# Substitutions in a minibinder against a Rickenella mellea ricin B lectin domain

The target was the ricin B lectin domain-containing protein from Rickenella mellea.

Target sequence: MMIPQQPHITGELVPTARYRIQNVRWPLSYLELPDPNDGSEVISALDQNKKTQFWNVLDLGHGKHSIMNQGSAKYANSGPRGKDGSPIVGSSNVQELKITECSVKGTYTIGPTDGTLFWGLPDERVGAQLQLDAIPTERNLWLFIRVD

Starting binder sequence: QEETELEDISFEEFRDRLDEYVDLDELSDEEIKSFYRQYNRYKYYWKNNPLMRRLIRRIFGGKSFTLRGFLRYLKRQLDRYFRRRRR

A model of the two together, with the target as the first chain:
């Protein structure tokens, strides 16, 4: 480990496409938005090949992205006052996100554009709530797996 | 050079091996297919990404990534999940 666990500004951008989003630390955990109502929480799930587990990732330019659930057309959004522990929910309002490749090639962090908070899972349990973390570890690393 | 332990296996072979560890009747076909894709993905990472190897050892245990190690990991995690459901 000669490189810090924190994300680096360099690396390959995630192309605009449809993806499953898998946690690196908890490899059975895929992001899902099962409830289409605004404010419903993004959670971890086993990959069941369902539309609620597919995410349209759009490159907005200038290092910014949006992430929208295919099942509901709701955007993943941590709200205007996100802090350590804040949940990510489905929202009709888009949030601009920073997706940055880390020193481990093919892995990424995701978070609000100021770069200080990172999407993470607290543990390996199915149904764990996606949240913002202030201190990134391997639980804040994600794989973007193309959906056919 | 040392990758002969990670020979390619078919989905059917993977499914047969998984059946030795978990009750496949409790899993959907899509979940089983996902586990197979996941095994192949980590096999690829093990061969091609030195920094990922440390993470893989931490996640799955052992000195190297093996099918047995992956299946034991699945059993451990799925046993926890099914235990909560059966309650």
């Amino acid at each position: 480990m000669m490189i810090p666990q924190q994300p680096h500004i360099t690396g390959e951008l995630v192309p605009t496409a449809r993806y499953r989003i898998q946690n690196v630390r908890w490899p059975l955990s895929y992001l899902e938005l099962p409830d289409p109502n605004d404010g419903s929480e993004v959670i971890s799930a086993l990959d069941q090949n369902k539309k609620t587990q597919f995410w349209n990732v759009l490159d907005l330019g200038h290092g910014k992205h949006s992430i929208m659930n295919q099942g509901s057309a709701k955007y993943a959004n941590s709200g205007p006052r996100g802090k350590d522990g804040s949940p990510i929910v489905g929202s009709s309002n888009v949030q601009e996100l920073k997706i940055t490749e880390c020193s481990v090639k093919g892995t990424y962090t995701i978070g609000p554009t100021d770069g200080t908070l990172f999407w993470g899972l607290p543990d390996e349990r199915v149904g764990a709530q996606l949240q913002l973390d202030a201190i990134p570890t391997e639980r804040n690393l994600w794989l973007f797996i193309r959906v056919d | 050079q040392e990758e002969t332990e990670l020979e390619d296996i078919s989905f059917e072979e993977f499914r047969d091996r998984l059946d030795e560890y978990v009750d496949l009747d409790e899993l959907s076909d899509e979940e089983i297919k996902s586990f197979y894709r996941q095994y192949n993905r980590y096999k690829y990472y093990w061969k091609n990404n030195p920094l990922m190897r440390r993470l893989i050892r931490r996640i799955f245990g052992g000195k190297s990534f093996t099918l047995r190690g992956f299946l034991r990991y699945l059993k451990r995690q799925l046993d926890r999940y099914f235990r909560r459901r059966r309650r």

All structures and effects on binding described here were computed, not measured.

## 1. E30R + L74Y

Binder mutant E30R + L74Y was predicted to bind much more weakly than the template, the best design so far and here the starting sequence. E30, in helix 2, had rested against target Q48 and N49, and L74, in helix 4, against target L28. The mutant could not be placed reliably, so the charge reversal and the bulkier ring both remained possible causes.

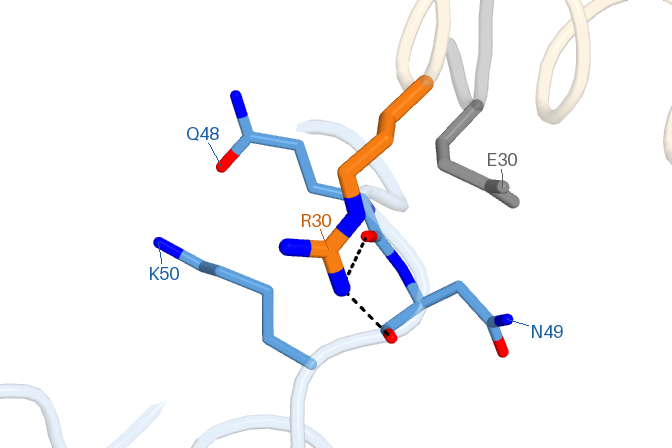
E30R is shown near target Q48, N49 and K50, with the old side chain gray, the new one orange and target residues blue. In every panel, a dashed line is a polar contact in that particular model; the text follows the consensus of the predictions, so the two can differ.

## 2. E31D + S34A + L51M

E31D + S34A + L51M was predicted to weaken binding greatly. In the template, E31 hydrogen-bonded to target Q48, S34 hydrogen-bonded to target D47, and L51, in helix 3, lay against target V104. Aspartate has less reach than glutamate and alanine lacks a hydroxyl, so both bonds may have suffered, but the modelled complex was too uncertain to tell.

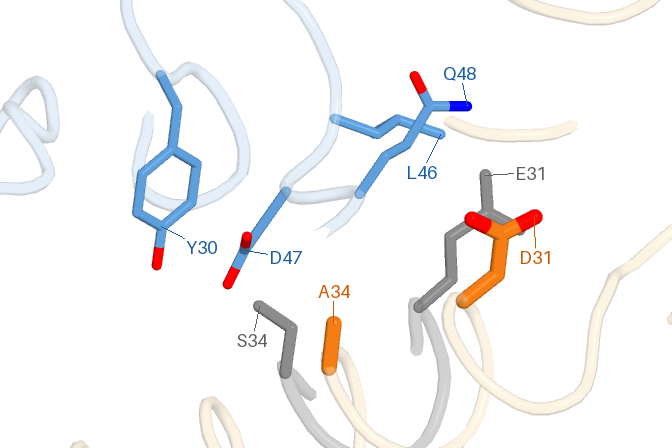
E31D and S34A are shown with target Y30, L46, D47 and Q48.

## 3. L51M + R54K + L74E

Much weaker binding was predicted for L51M + R54K + L74E, with no dependable binding arrangement. R54 had made no stable contact, whereas L51 and L74 had covered target V104 and L28, respectively. A carboxylate beside a leucine would plausibly be unfavorable, although L74E was not tested alone.

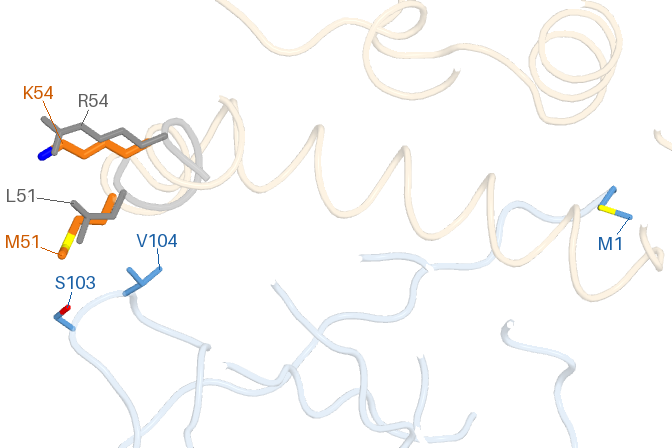
L51M and R54K are shown with target M1, S103 and V104.

## 4. S34T + R41N

The S34T + R41N mutant was predicted to bind far more weakly. T34 stayed against target D47, hydrogen-bonding to its backbone. R41, in helix 2, had bonded to Q22 and lain against I145, both in target strands; the shorter N41 instead met target Q6 and bonded to its backbone. The loss of arginine's reach was one likely explanation.

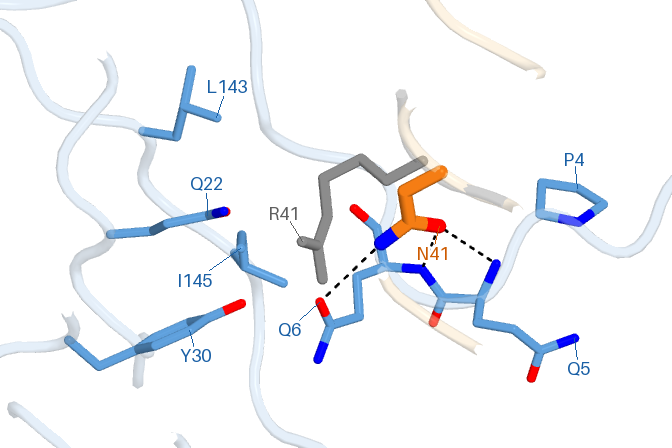
R41N is shown with target Q6, Q22, L143 and I145.

## 5. L51W + L55K + Y73T

L51W + L55K + Y73T was predicted to weaken binding sharply. L51 had contacted target V104, L55 target E138, and Y73 target P27 and L28. Lysine could in principle pair with E138, but tryptophan added bulk and threonine removed a ring from a nonpolar patch. With no credible placement of the mutant, these effects could not be separated.

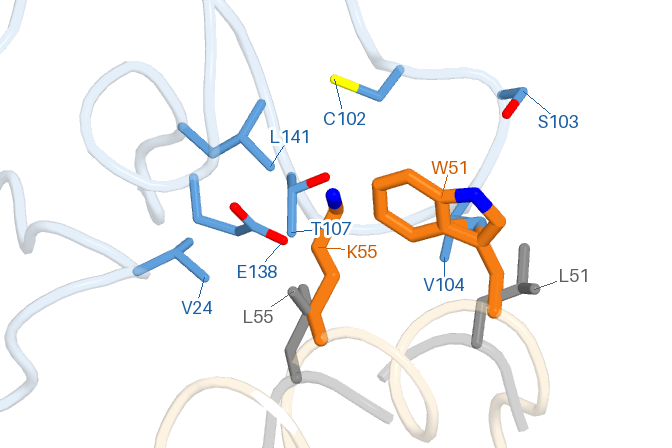
L51W and L55K are shown with target V24, V104, E138 and L141.

## 6. L78S + Y81I

The helix 4 mutant L78S + Y81I was predicted to bind more weakly. L78 had only grazed target L46, and S78 made no lasting contact. I81 retained the contacts of Y81 with target L46 and V126. Elsewhere, binder R80 gained packing against target E124, while binder Q38 lost its hydrogen bond to the target P27 backbone. The smaller side chains may have covered the nonpolar surface less fully.

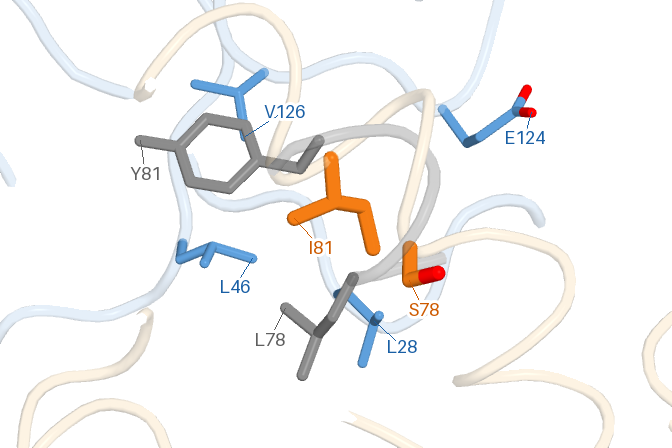
L78S and Y81I are shown with target L28, L46, E124 and V126.

## 7. E30R + Y45R + I59M

For E30R + Y45R + I59M, predicted binding was far weaker. E30 had adjoined target Q48 and N49, Y45 had brushed target L143, and I59 had sat against target R25 and P27. The mutant's position was unresolved, as in the earlier E30R mutant. Added positive charge or the loss of isoleucine's compact shape could have contributed.

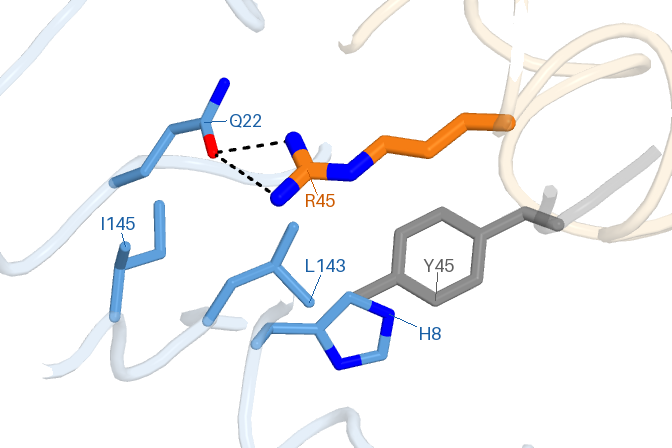
Y45R is shown with target H8, Q22, L143 and I145.

## 8. E31K + L51M

E31K + L51M was also predicted to bind much more weakly, and gave no reliable complex. Lysine reversed the charge of the residue bonded to target Q48, and methionine put a flexible chain in place of the branched one at target V104. L51M had now appeared in three much weaker mutants, though always with other substitutions.

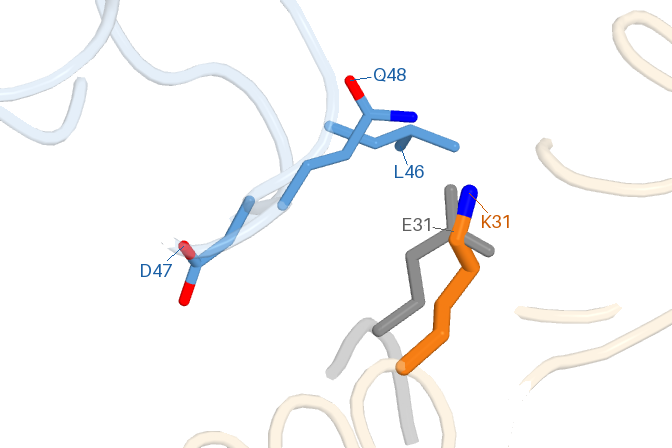
E31K is shown with target L46, D47 and Q48.

## 9. L55I + R84Y

L55I + R84Y was predicted to bind more tightly and became the template. I55, in helix 3, lay against target E138 as leucine had, and nearby binder L51 gained a contact with target S103. R84, in helix 4, had only skimmed target R125 and V126, and Y84 had no consistent partner. A better fit of helix 3, or removal of a positive charge near R125, may have helped, but the contacts did not settle which.

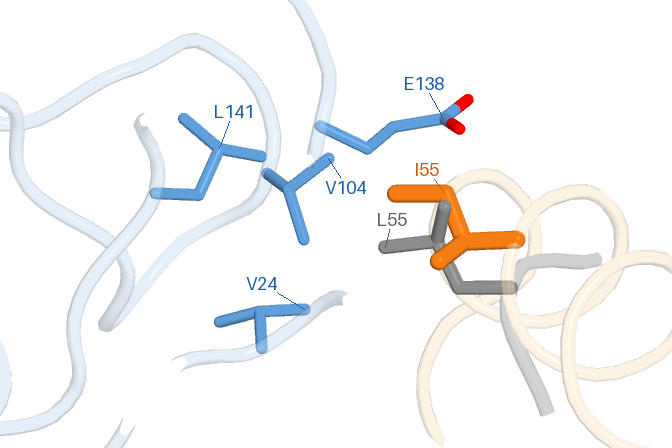
L55I is shown with target V24, V104, E138 and L141.

## 10. Q38Y + L51E

Against the new template, Q38Y + L51E was predicted to weaken binding greatly. Q38 had hydrogen-bonded to target Q22, Y30 and the P27 backbone; Y38 instead leaned on target L28. E51 lost target S103 and set a charge against the nonpolar target V104. Binder Y42 and M52 both lost contacts with target V24, and binder R37 approached the like-charged target R20. Tyrosine's bulk or the poorly matched carboxylate could have shifted the interface.

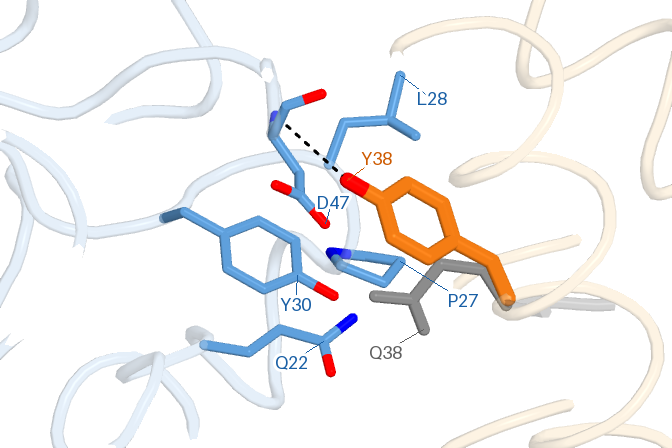
Q38Y is shown with target Q22, P27, L28 and Y30.

## 11. R41M + Y45W

A large loss of binding was predicted for R41M + Y45W. In this template, R41 bonded to target Q22 and the Q6 backbone and contacted target H8 and I145. M41 touched target H8 and L143 but formed no hydrogen bond. W45 preserved tyrosine's bond to H8 and its packing against H8 and L143. Binder Q38 and Y42 also lost their bonds to Q22, suggesting that arginine had supported a wider polar network.

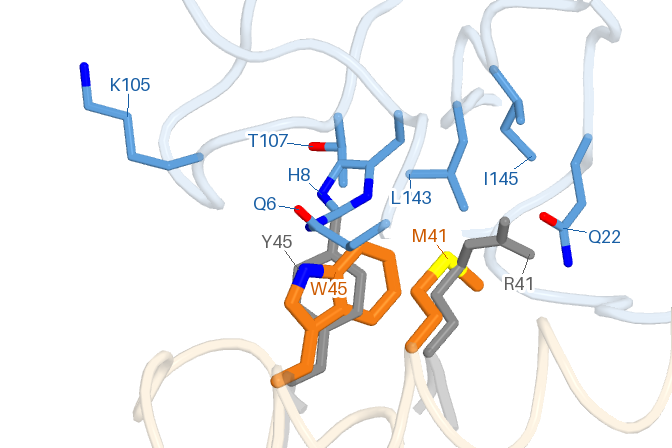
R41M and Y45W are shown with target Q6, H8, Q22, L143 and I145.

## 12. R41F + Y81E

R41F + Y81E was predicted to bind far more weakly. Like methionine, F41 met target H8 and L143 without replacing arginine's hydrogen bonds, and binder Y42 again lost its bond to target Q22. E81 only just reached target V126, whereas tyrosine had covered both it and target L46. The mutant thus gave up polar contacts at one site and nonpolar packing at another, and either may have mattered.

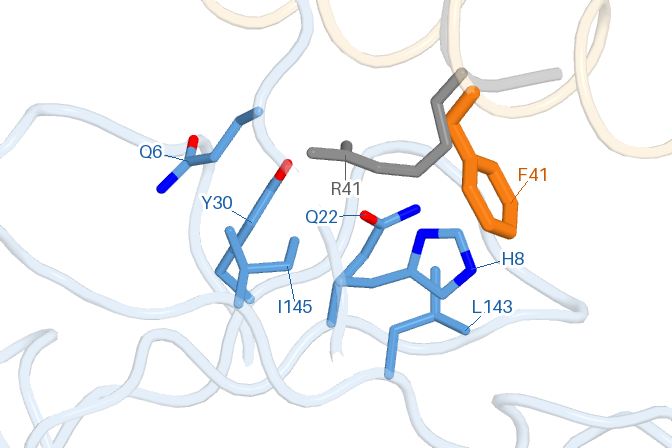
R41F is shown with target Q6, H8, Q22, L143 and I145.

## 13. E31K + Y45H

E31K + Y45H was predicted to weaken binding severely. E31 had bonded to target Q48, while Y45 had bonded to target H8 and rested on target L143. No trustworthy arrangement emerged, leaving the effect of the smaller histidine ring unknown. The result matched that of the earlier E31K mutant, consistent with a cost of positive charge at this position.

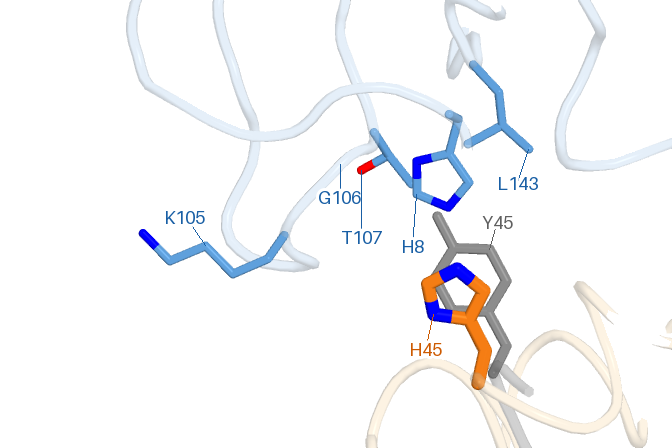
Y45H is shown with target H8, K105, T107 and L143.

## 14. R41S + L74A

With R41S + L74A, the binder was predicted to bind much more weakly. S41 touched only target P7, and A74 retained little of leucine's contact with target L28. Binder Y42 lost its bond to target Q22, and binder L51 its contact with target S103. A new salt bridge between binder R37 and target D47 apparently did not compensate for the shortened side chains.

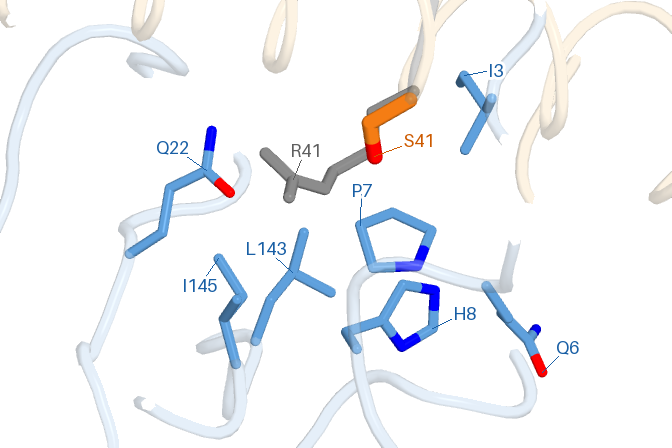
R41S is shown with target Q6, P7, Q22 and I145.

## 15. R41K + M52L

Although chemically conservative, R41K + M52L was predicted to bind far more weakly, and its placement was uncertain. M52 had spanned target V24 and V104, which the branched leucine might fit differently. Lysine kept the charge of R41 but lacked the guanidinium group suited to bonding with both target Q22 and the Q6 backbone. Charge alone may therefore have been insufficient, though M52L could also have been responsible.

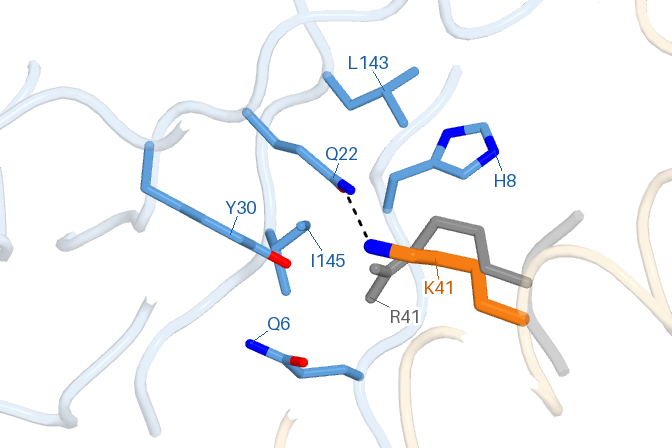
R41K is shown with target Q6, H8, Q22 and I145.

## 16. F11E + R80M

F11E + R80M was predicted to weaken binding. F11, in helix 1, had contacted target I3; E11 did not, and binder Y36 lost that contact too. R80, in helix 4, had formed a salt bridge with target E124, which the neutral M80 scarcely reached. Both losses were plausible causes, and a new salt bridge from binder R37 to target D47 evidently did not offset them.

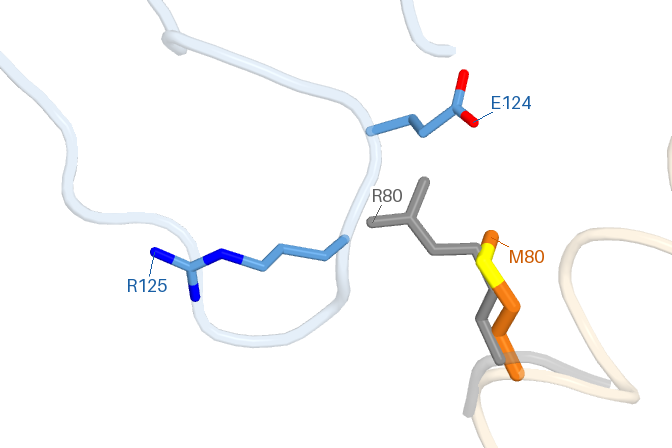
R80M is shown with target E124 and R125.

## 17. E31R + Y42W

Predicted binding was much weaker for E31R + Y42W, which could not be positioned with confidence. E31R again put a positive charge beside target Q48. Y42 had rested on target P27 and hydrogen-bonded to target Q22 and the V24 backbone. Tryptophan is larger and has no hydroxyl, so it may have been unable to reproduce that arrangement.

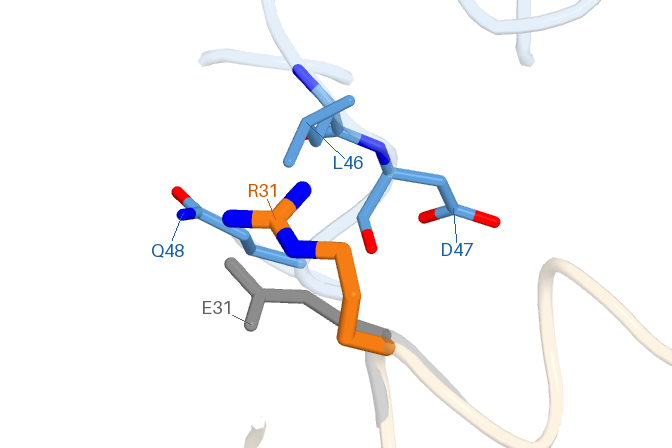
E31R is shown with target L46, D47 and Q48, with the mutant overlaid on the template's pose.

## 18. F35M + R37F

F35M + R37F was predicted to leave binding essentially unchanged, and the template was retained. F35 had packed against target L28 and L46, whereas M35 only brushed L28. F37 gave up arginine's hydrogen bond to the target P4 backbone but spread across target P4, Q5 and Q6. Binder R41 lost contact with target H8, and binder Y73 with L28. The new packing may have balanced these losses, or neither substitution mattered much.

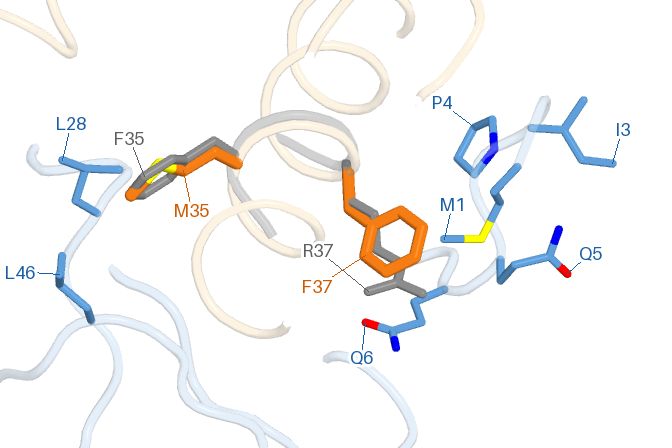
F35M and R37F are shown with target P4, Q5, Q6, L28 and L46.

## 19. Q38P + Y45L + Q77Y

Q38P + Y45L + Q77Y was predicted to strengthen binding and was carried forward. Y77 kept glutamine's contacts with target L28 and E124 and extended to target L46. P38 exchanged glutamine's hydrogen bonds for packing against L28, while L45 lost target H8 and only grazed target L143. Binder R37 formed a salt bridge and a backbone hydrogen bond with target D47, binder Y42 bonded to the target N23 backbone, and binder E31 left target Q48.

Fuller coverage of L28 and L46 may explain the gain, but no substitution was isolated. Y38 had also reached L28 in a much weaker mutant, so that contact alone did not ensure improvement.

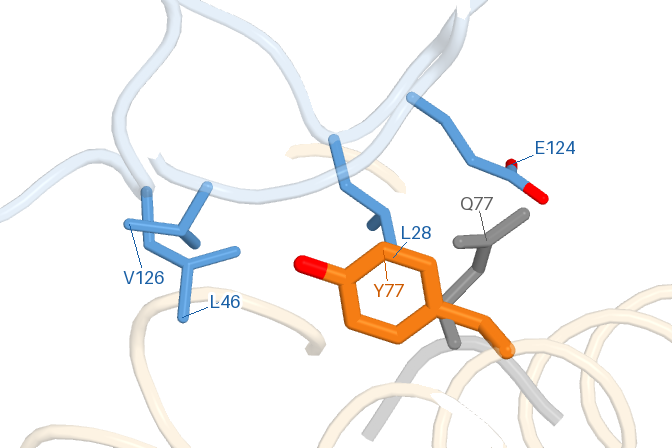
Q77Y is shown with target L28, L46, E124 and V126.

## Final design and interface preferences

The best design carried Q38P + Y45L + L55I + Q77Y + R84Y. It was predicted to bind far more tightly than the starting binder, with a confidently modelled interface.

Final binder sequence: QEETELEDISFEEFRDRLDEYVDLDELSDEEIKSFYRPYNRYKYLWKNNPLMRRIIRRIFGGKSFTLRGFLRYLKRYLDRYFRYRRR

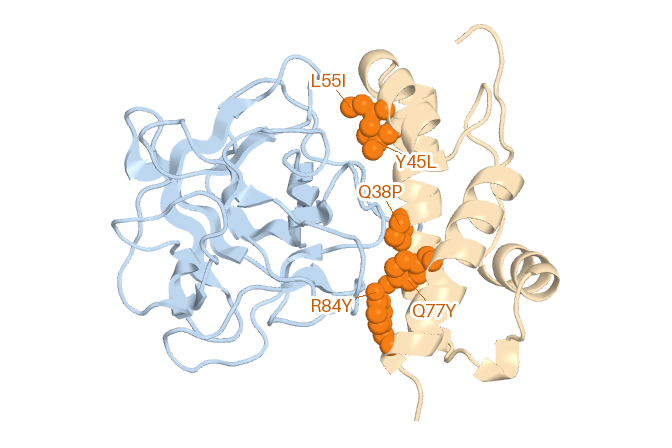
The final complex is shown with the target pale blue, the binder pale orange and the substituted side chains as orange spheres.

Because substitutions were always combined, preferences at single positions remained inferences. The predictions favored aromatic and other nonpolar side chains over target P27, L28, L46 and V126, supplied by binder F35, P38, I59, F60, Y73, Y77 and Y81. They also favored aliphatic residues around target V24 and V104, supplied by binder L51, M52 and I55.

Among polar contacts, the predictions favored arginine at binder position 41, reaching target Q22 across L143 and I145, and tyrosine at 42, bonding to the target N23 and V24 backbone. Binder R37, R58 and R80 paired with target D47, E138 and E124, respectively, although R37 had appeared replaceable in the preceding template.

The predictions disfavored mutants that replaced binder R41, L51 or L74, put a positive charge at 30 or 31, shrank Y73 or Y81, or removed the charge of R80. The hydrogen bonds of binder E31, Q38 and Y45 appeared dispensable, since the best design lacked them.